# Reshaping a minibinder for an EsaB/YukD family protein

The binder covers a largely hydrophobic surface on an EsaB/YukD family protein from Gemmiger, where several strands lie beside helical segments and loops. It is a minibinder of 68 residues, meeting this surface with its own strands and a helix. All structures and binding outcomes described here are computed, not measured.

Target sequence: MILVEVSVPALGHSYDFELEETARVELLIREMVETICQKERLQAFEEGQPFSLYSPEGRARLDPQGTLARNGVRAGQQLLLL

Starting binder: GLELISSLYAVDDKDKELKKEKDNSFLKENFGLARGEVIDFKDDILIVKFTAKVDGKTILYIESYKLQ

The two are predicted to dock like this:
């Protein structure tokens, strides 16, 4: 488990998440979107392109098929949910 | 965190000029329909292109943020 700050630019809000760094990024995205939508009382949508995570430190979109660890994400980093 | 600097938008008609928006309330209202891509990142300034499909039209946003 690592603590990261996930900023959601479209909502203008950031959230602290404890995430399993060995979990698949695509699963983490689904769980975070669901959690955020529940908290903000927004409708979760499953149609269209999936959301993605971006790492400012890594200057790259995370590979959704990989893990946070394989994408080089460390505790205390900021990620963008796009 | 991120601080919104500017938000420009255009509707689905090609070659339309981007128009200034004072905040990103439309993106918030359409969170589930909008997806973003970082198109530039320099000097702690992120440029994000959002695309949303609403009522059969594609809306494009170019958002600038200061990384904090």
């Amino acid at each position: 488990m690592i603590l990261v700050e996930v900023s959601v630019p479209a909502l203008g809000h950031s959230y602290d998440f404890e995430l399993e760094e060995t979990a698949r990024v695509e699963l983490l995205i689904r769980e975070m979107v669901e959690t955020i939508c529940q908290k903000e009382r927004l409708q979760a949508f499953e149609e269209g392109q999936p959301f993605s995570l971006y790492s400012p430190e890594g200057r790259a979109r995370l590979d959704p098929q990989g893990t946070l660890a394989r994408n080089g994400v460390r505790a205390g980093q900021q990620l963008l949910l796009l | 965190g991120l601080e919104l600097i500017s938000s420009l938008y255009a509707v689905d008609d090609k070659d339309k000029e981007l128009k200034k928006e004072k905040d990103n309330s439309f993106l918030k209202e359409n969170f589930g329909l909008a997806r973003g891509e970082v198109i530039d990142f320099k000097d702690d300034i992120l440029i994000v292109k959002f695309t949303a499909k609403v009522d059969g039209k594609t809306i494009l946003y170019i958002e600038s943020y200061k990384l904090q």

Each round makes its swaps in the current lead, which is initially the starting binder.

## Leucine 27 to asparagine, phenylalanine 31 to histidine

In the binder's helix, Leu27 rests on target Ala10, while Phe31 nestles among target Val8, Leu11, Cys37, Leu42 and Phe51. After these swaps, the binder is predicted to bind far more loosely. It shifts, with Asn27 making no stable contact and His31 only grazing target Phe45. Polar side chains probably suit this greasy patch poorly.

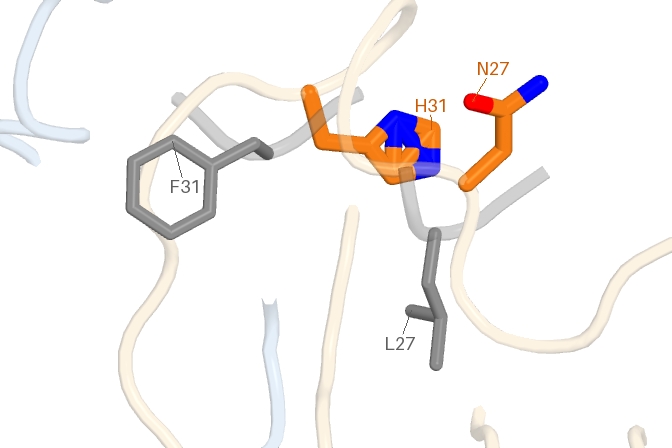
Phenylalanine 31 to histidine and leucine 27 to asparagine, with the old binder overlaid on the new pose; old side chains are gray, new ones orange and target residues, where drawn, blue. These views use one predicted model apiece and draw its polar contacts as dashes; the text counts only contacts that most of the models share.

## Lysine 28 to glutamate, phenylalanine 31 to tyrosine, arginine 35 to lysine

Flanking Phe31 and its hydrophobic patch, binder Lys28 and Arg35 hydrogen-bond to the target backbone at Ala10 and Gln49, respectively. The variant is predicted to be strongly affinity-reducing. No reliable bound arrangement emerges, so contacts cannot explain the loss.

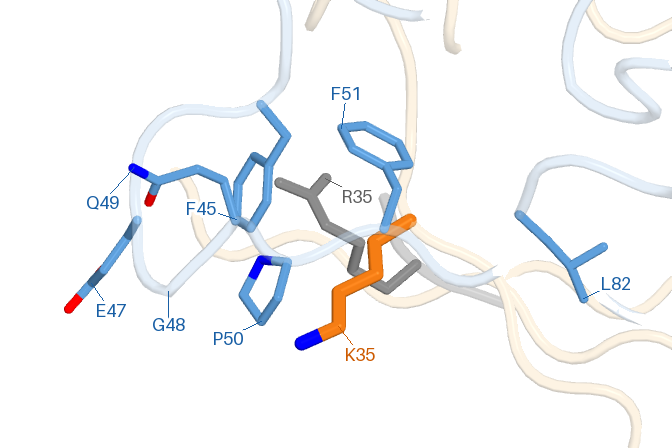
Arginine 35 to lysine, near target Gln49 and Phe51.

## Glycine 1 to glutamine, glycine 32 to leucine, leucine 67 to phenylalanine

The backbone of binder Gly1 hydrogen-bonds to target Glu5 and Gln78, Gly32 grazes target Phe45, and Leu67 meets target Pro56. The modelled variant holds on more loosely than the current lead does. Phe67 keeps its partner, but Gln1 loses both bonds and Leu32 only skims the target. The accompanying shift in pose may contribute.

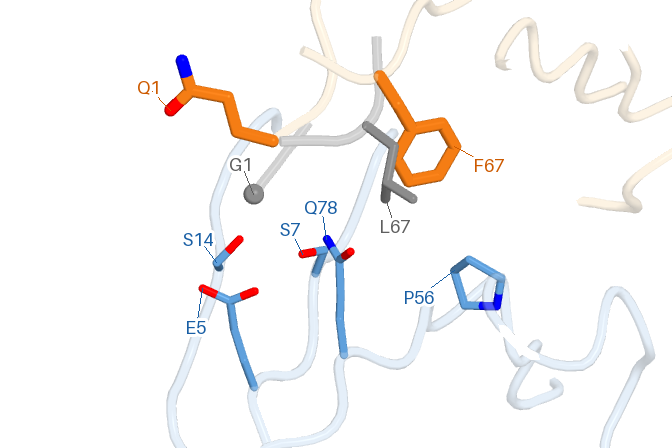
Leucine 67 to phenylalanine and glycine 1 to glutamine, with target Pro56, Glu5 and Gln78.

## Leucine 2 to valine, arginine 35 to alanine, glycine 36 to alanine

On the binder's strands, Leu2 covers target Ser7, Pro9 and Leu80, Arg35 meets target Gln49 and Phe51, and Gly36 brushes target Ser52 and Leu82. The model suggests that affinity ends up much lower. Both alanines find backbone hydrogen bonds in a shifted pose, but Val2 retains only target Pro9, plausibly for lack of reach.

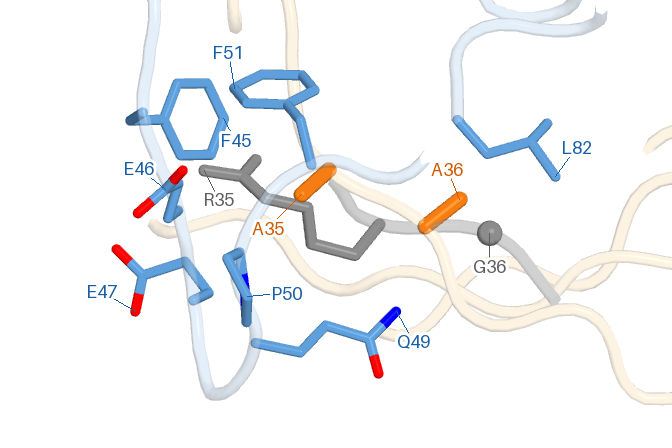
Arginine 35 and glycine 36 to alanine, near target Phe45, Gln49 and Leu82.

## Phenylalanine 31 to methionine, glycine 32 to arginine, valine 38 to tryptophan

Binder Phe31 occupies the hydrophobic patch, Gly32 borders target Phe45, and Val38 lies against target Tyr54. Binding is expected to be far looser after these swaps. No convincing complex forms, perhaps because the added bulk is hard to accommodate.

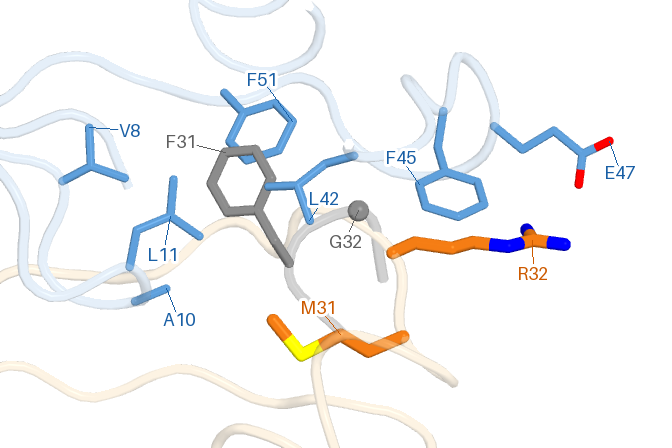
Phenylalanine 31 to methionine and glycine 32 to arginine, overlaid on the earlier pose near target Leu11 and Phe45.

## Leucine 2 to glutamine, phenylalanine 31 to tryptophan, arginine 35 to valine

Binder Leu2 spans target Ser7, Pro9 and Leu80, while Phe31 and Arg35 share target Phe51. This is an affinity-reducing change in the model. Gln2 hydrogen-bonds to target Ser7 and Val35 lies along a target loop, but the pose shifts and Trp31 leaves the patch, possibly being too large.

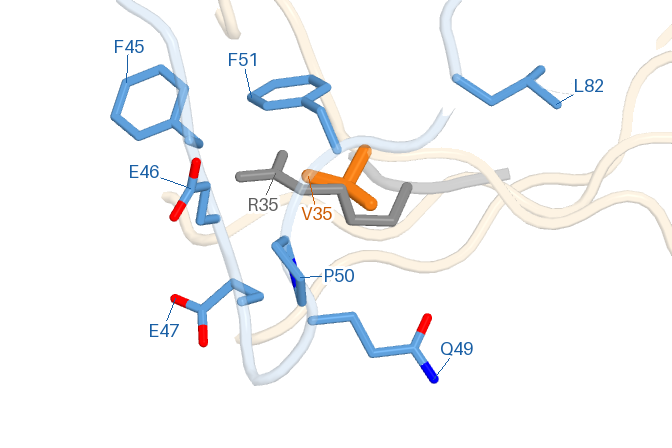
Arginine 35 to valine, beside target Glu46, Gln49, Pro50 and Phe51.

## Glycine 32 to leucine, isoleucine 47 to threonine

Binder Gly32 just reaches target Phe45, and Ile47, in the third strand, has no lasting target contact. The predicted hold is looser than that of the current lead. Neither new residue packs firmly on the target, and the helix loses contacts with target Val8 and Ala10, which suggests poorer seating.

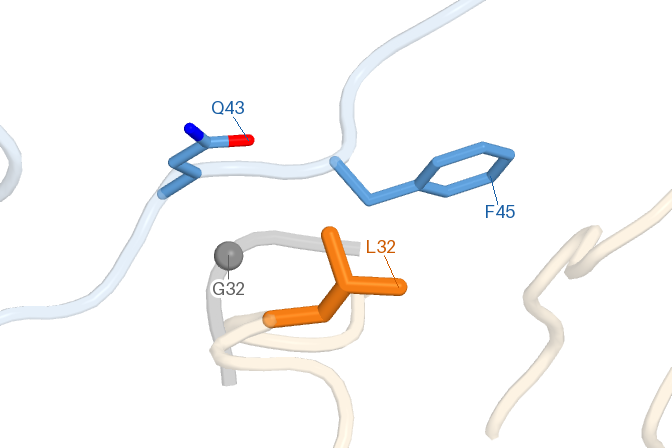
Glycine 32 to leucine near target Gln43 and Phe45, with the old binder overlaid on the new pose.

## Lysine 28 to phenylalanine, glycine 32 to serine, alanine 34 to glutamate

Binder Lys28 bonds to target Ala10 and leans on target Leu11; Gly32 and Ala34 skim target Phe45 and Phe51, respectively. The model puts affinity far lower than before. Phe28 finds no stable partner, and the other two remain peripheral. Lost contacts along target Val8, Pro9 and Ala10 are a likely cause.

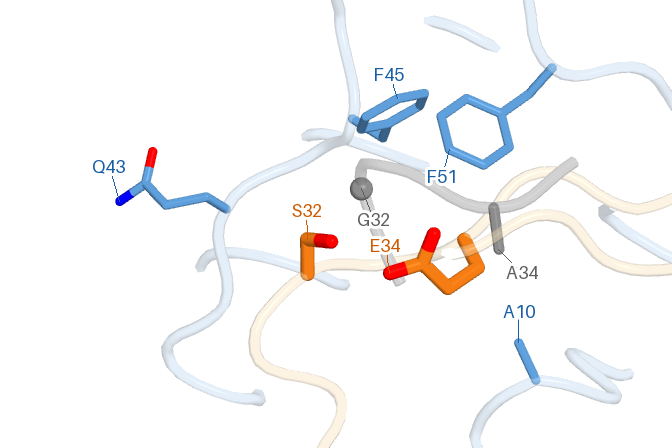
Glycine 32 to serine and alanine 34 to glutamate, near target Ala10, Phe45 and Phe51.

## Phenylalanine 31 to methionine, arginine 35 to lysine

Binder Phe31 fills the hydrophobic patch, and Arg35 bonds to target Gln49. After the swaps, predicted binding is much looser. Lys35 keeps that bond and adds one to the backbone of target Glu47, whereas Met31 disengages. A flexible chain seems a poor substitute for the flat ring.

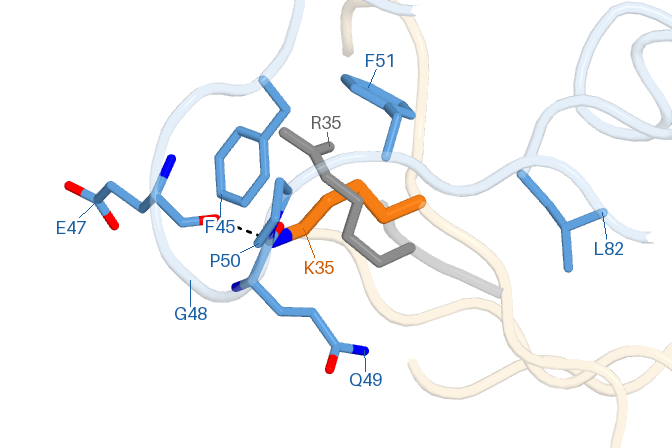
Arginine 35 to lysine, with target Glu47, Gln49 and Phe51.

## Leucine 2 to phenylalanine, arginine 35 to phenylalanine, glycine 36 to methionine

Binder Leu2 sits against target Pro9 and Leu80, Arg35 bonds to target Gln49, and Gly36 borders target Leu82. The combination is computed to reduce affinity sharply. The model cannot place the binder with confidence, and crowding is one possible reason.

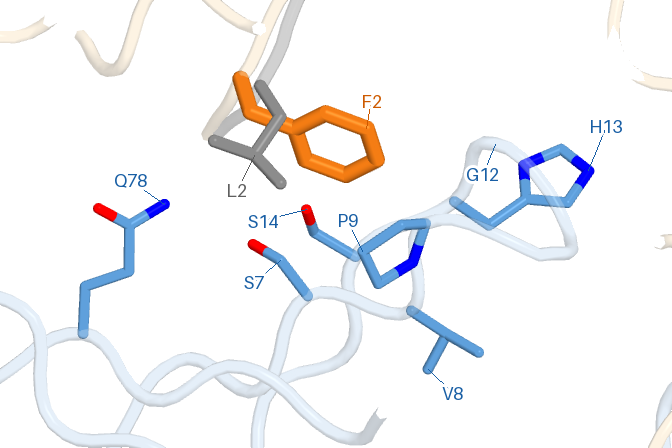
Leucine 2 to phenylalanine, near target Ser7 and Pro9.

## Glycine 32 to leucine, phenylalanine 50 to tryptophan

Binder Gly32 grazes target Phe45, while Phe50, in the third strand, rests on target Ala10. The variant is predicted to hold on more tightly than the current lead, and both swaps are carried forward.

Leu32 now packs against target Cys37 and Phe45, and Trp50 spreads across target Pro9, Ala10 and Leu82. Binder Phe31 trades target Cys37 and Leu42 for Ile36. Burying more hydrophobic surface probably helps. Since Leu32 also appears in two losing variants, its value may depend on the swap that accompanies it.

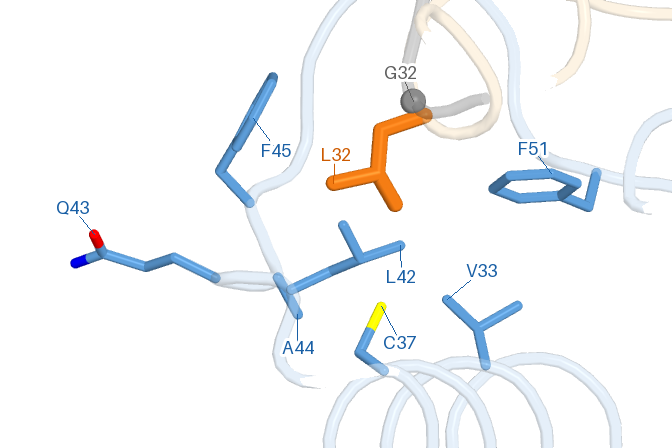
Glycine 32 to leucine, beside target Cys37 and Phe45.

## Leucine 2 to serine, alanine 34 to asparagine

Binder Leu2 covers target Ser7, Pro9 and Leu80, and the loop residue Ala34 brushes target Phe51. The model suggests that the swaps leave affinity lower. Asn34 remains marginal, while Ser2 scarcely reaches the target, pointing to lost nonpolar packing.

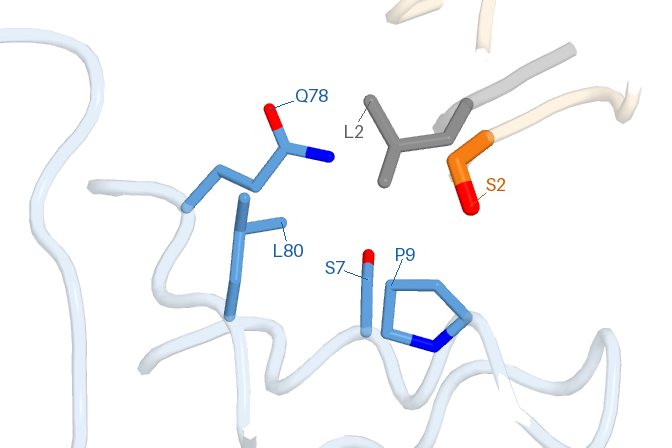
Leucine 2 to serine, near target Ser7, Pro9 and Leu80.

## Serine 7 to valine, leucine 60 to isoleucine

Binder Ser7 and Leu60 lie in strands, without stable target contacts. After these swaps, the binder is expected to bind tighter, and it becomes the current lead. The contacts are unchanged and do not explain the gain, although beta-branched residues favor strands and may steady the fold.

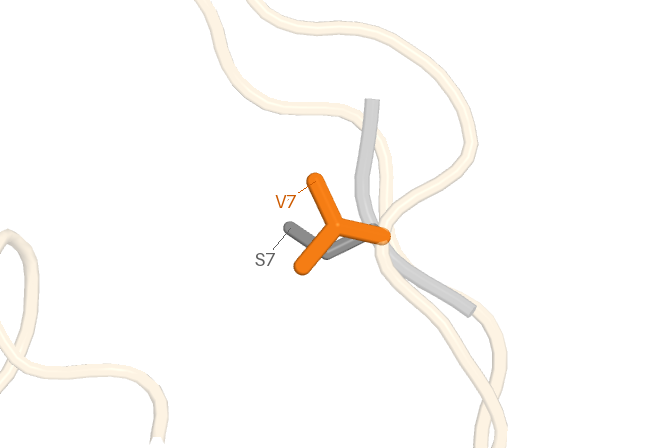
Serine 7 to valine in the binder.

## Phenylalanine 41 to tyrosine, leucine 46 to tryptophan

Binder Phe41 lies against target Pro56 and Arg59, and Leu46 lightly touches target Tyr54 and Leu80. The pair is strongly affinity-reducing in the prediction. No dependable pose is found; the larger side chains may crowd this edge.

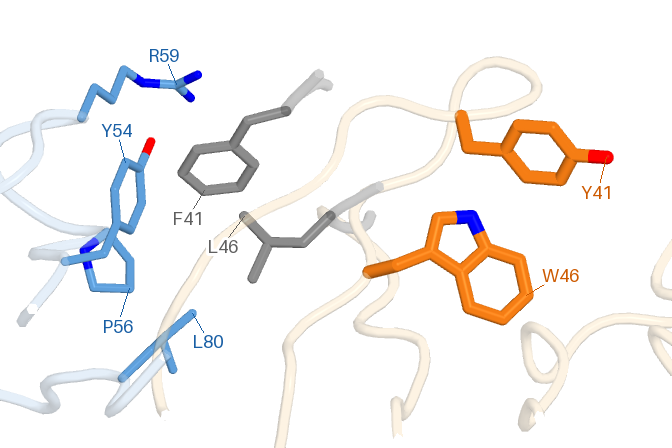
Phenylalanine 41 to tyrosine and leucine 46 to tryptophan, overlaid on the earlier pose near target Tyr54, Pro56 and Arg59.

## Glycine 36 to arginine, leucine 67 to tyrosine

Binder Gly36 skims target Ser52 and Leu82, and Leu67 meets target Pro56. The computed hold is far looser than that of the current lead. Without a trustworthy pose, lack of room for arginine is only a guess.

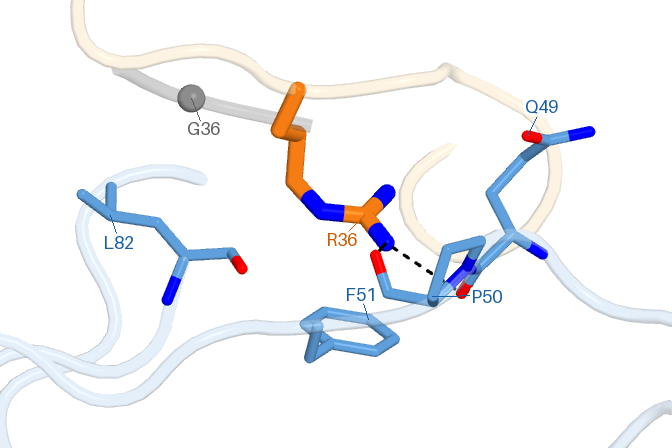
Glycine 36 to arginine, near target Phe51 and Leu82.

## Valine 7 to proline, alanine 10 to serine, leucine 46 to isoleucine

Binder Val7 and Ala10 have no lasting target contacts, while Leu46 grazes target Tyr54 and Leu80. The model leaves affinity much lower than before. Ile46 packs against target Leu80 and other contacts appear, so the fault may lie in the fold: proline lacks the backbone hydrogen used in strand pairing.

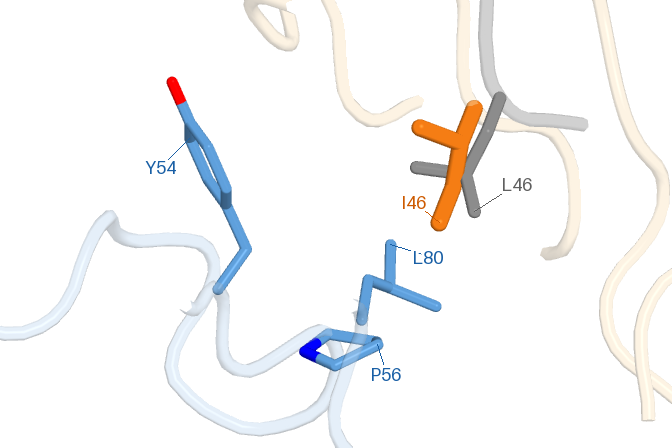
Leucine 46 to isoleucine, with target Tyr54, Pro56 and Leu80.

## Leucine 46 to isoleucine, tryptophan 50 to valine, alanine 52 to proline

Along the binder's third strand, Leu46 brushes target Tyr54 and Leu80, Trp50 covers target Pro9, Ala10 and Leu82, and Ala52 has no stable target partner. Predicted binding becomes far looser. Ile46 meets target Pro56 and Leu80, but Val50 loses target Leu82, and proline may distort the strand.

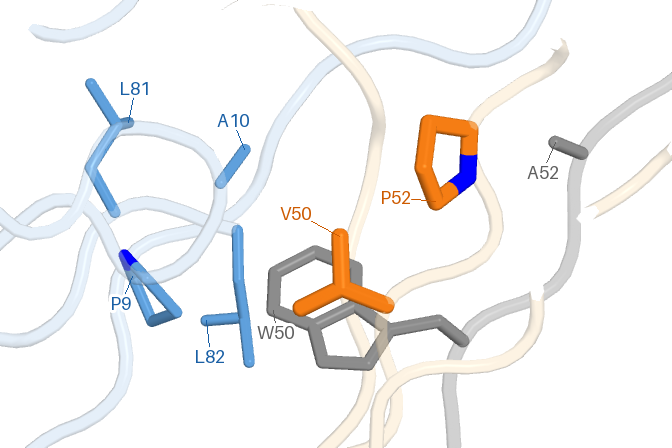
Tryptophan 50 to valine and alanine 52 to proline, with target Pro9, Ala10 and Leu82.

## Phenylalanine 31 to tyrosine, phenylalanine 41 to aspartate

Binder Phe31 sits among target Val8, Leu11, Ile36 and Phe51, and Phe41 against target Pro56 and Arg59. The change is predicted to reduce affinity greatly. Asp41 hydrogen-bonds to target Tyr54 instead, while Tyr31 leaves the patch, perhaps because its hydroxyl is costly to bury.

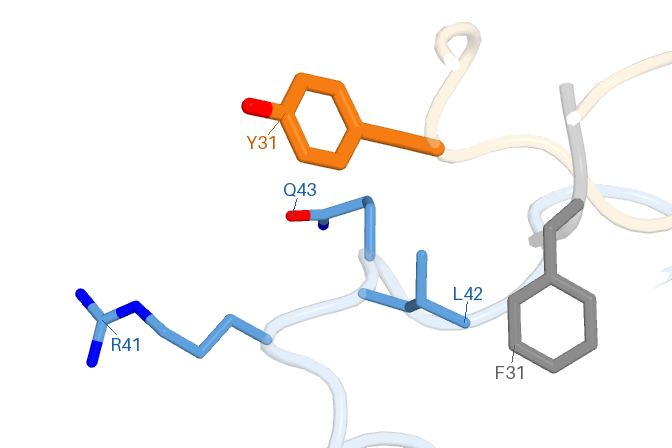
Phenylalanine 31 to tyrosine near target Leu42 and Gln43, with the old binder overlaid on the new pose.

## Lysine 42 to glutamate, isoleucine 59 to tyrosine, serine 64 to glutamate

None of these binder strand residues touches the target consistently. The modelled variant holds on more tightly than the current lead and replaces it. The new residues also stay off the interface, although binder Leu2 gains contact with target Ser7. Contacts explain little here; a more negative surface may contribute.

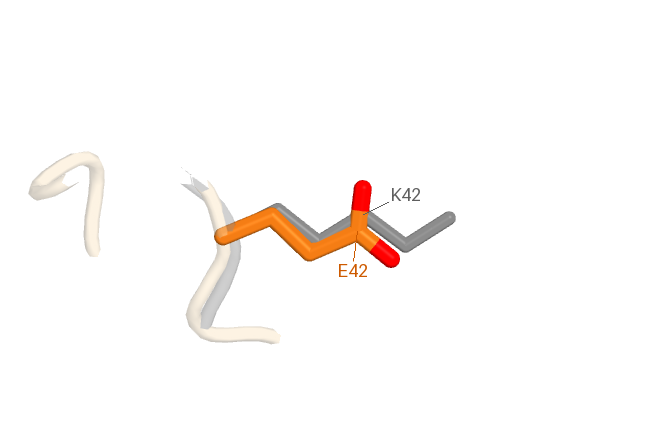
Lysine 42 to glutamate in the binder.

## What the target wants from a binder

The best design carries Val7, Leu32, Glu42, Trp50, Tyr59, Ile60 and Glu64. Its interface is modelled with confidence, and it is predicted to bind far better than the starting binder.

Final binder: GLELISVLYAVDDKDKELKKEKDNSFLKENFLLARGEVIDFEDDILIVKWTAKVDGKTYIYIEEYKLQ

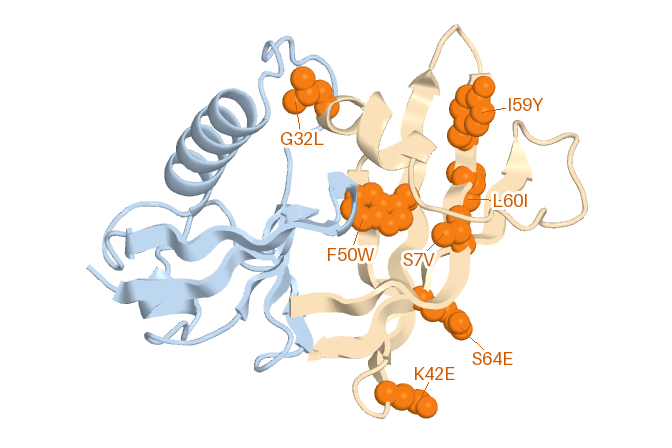
The final complex, with the target pale blue, the binder pale orange and side chains that differ from the start as orange spheres.

The predictions favor a binder helix that sets Phe31 into the hydrophobic patch, with Leu27 and Lys28 against target Ala10. They favor Leu32 on target Cys37 in combination with the broad ring of Trp50 over target Pro9, Ala10 and Leu82. Around this center, the binder supplies aliphatic Leu2 for target Pro9 and Leu80, a hydrogen-bond donor in Arg35 for the target Gln49 backbone, and aromatic Phe41 for target Pro56 and Arg59.

Because the swaps come in groups, each single preference remains an inference. Still, the predictions disfavor replacing binder Phe31, even with another aromatic residue, as well as shortening Leu2, enlarging Gly36 or putting proline into the binder's strands.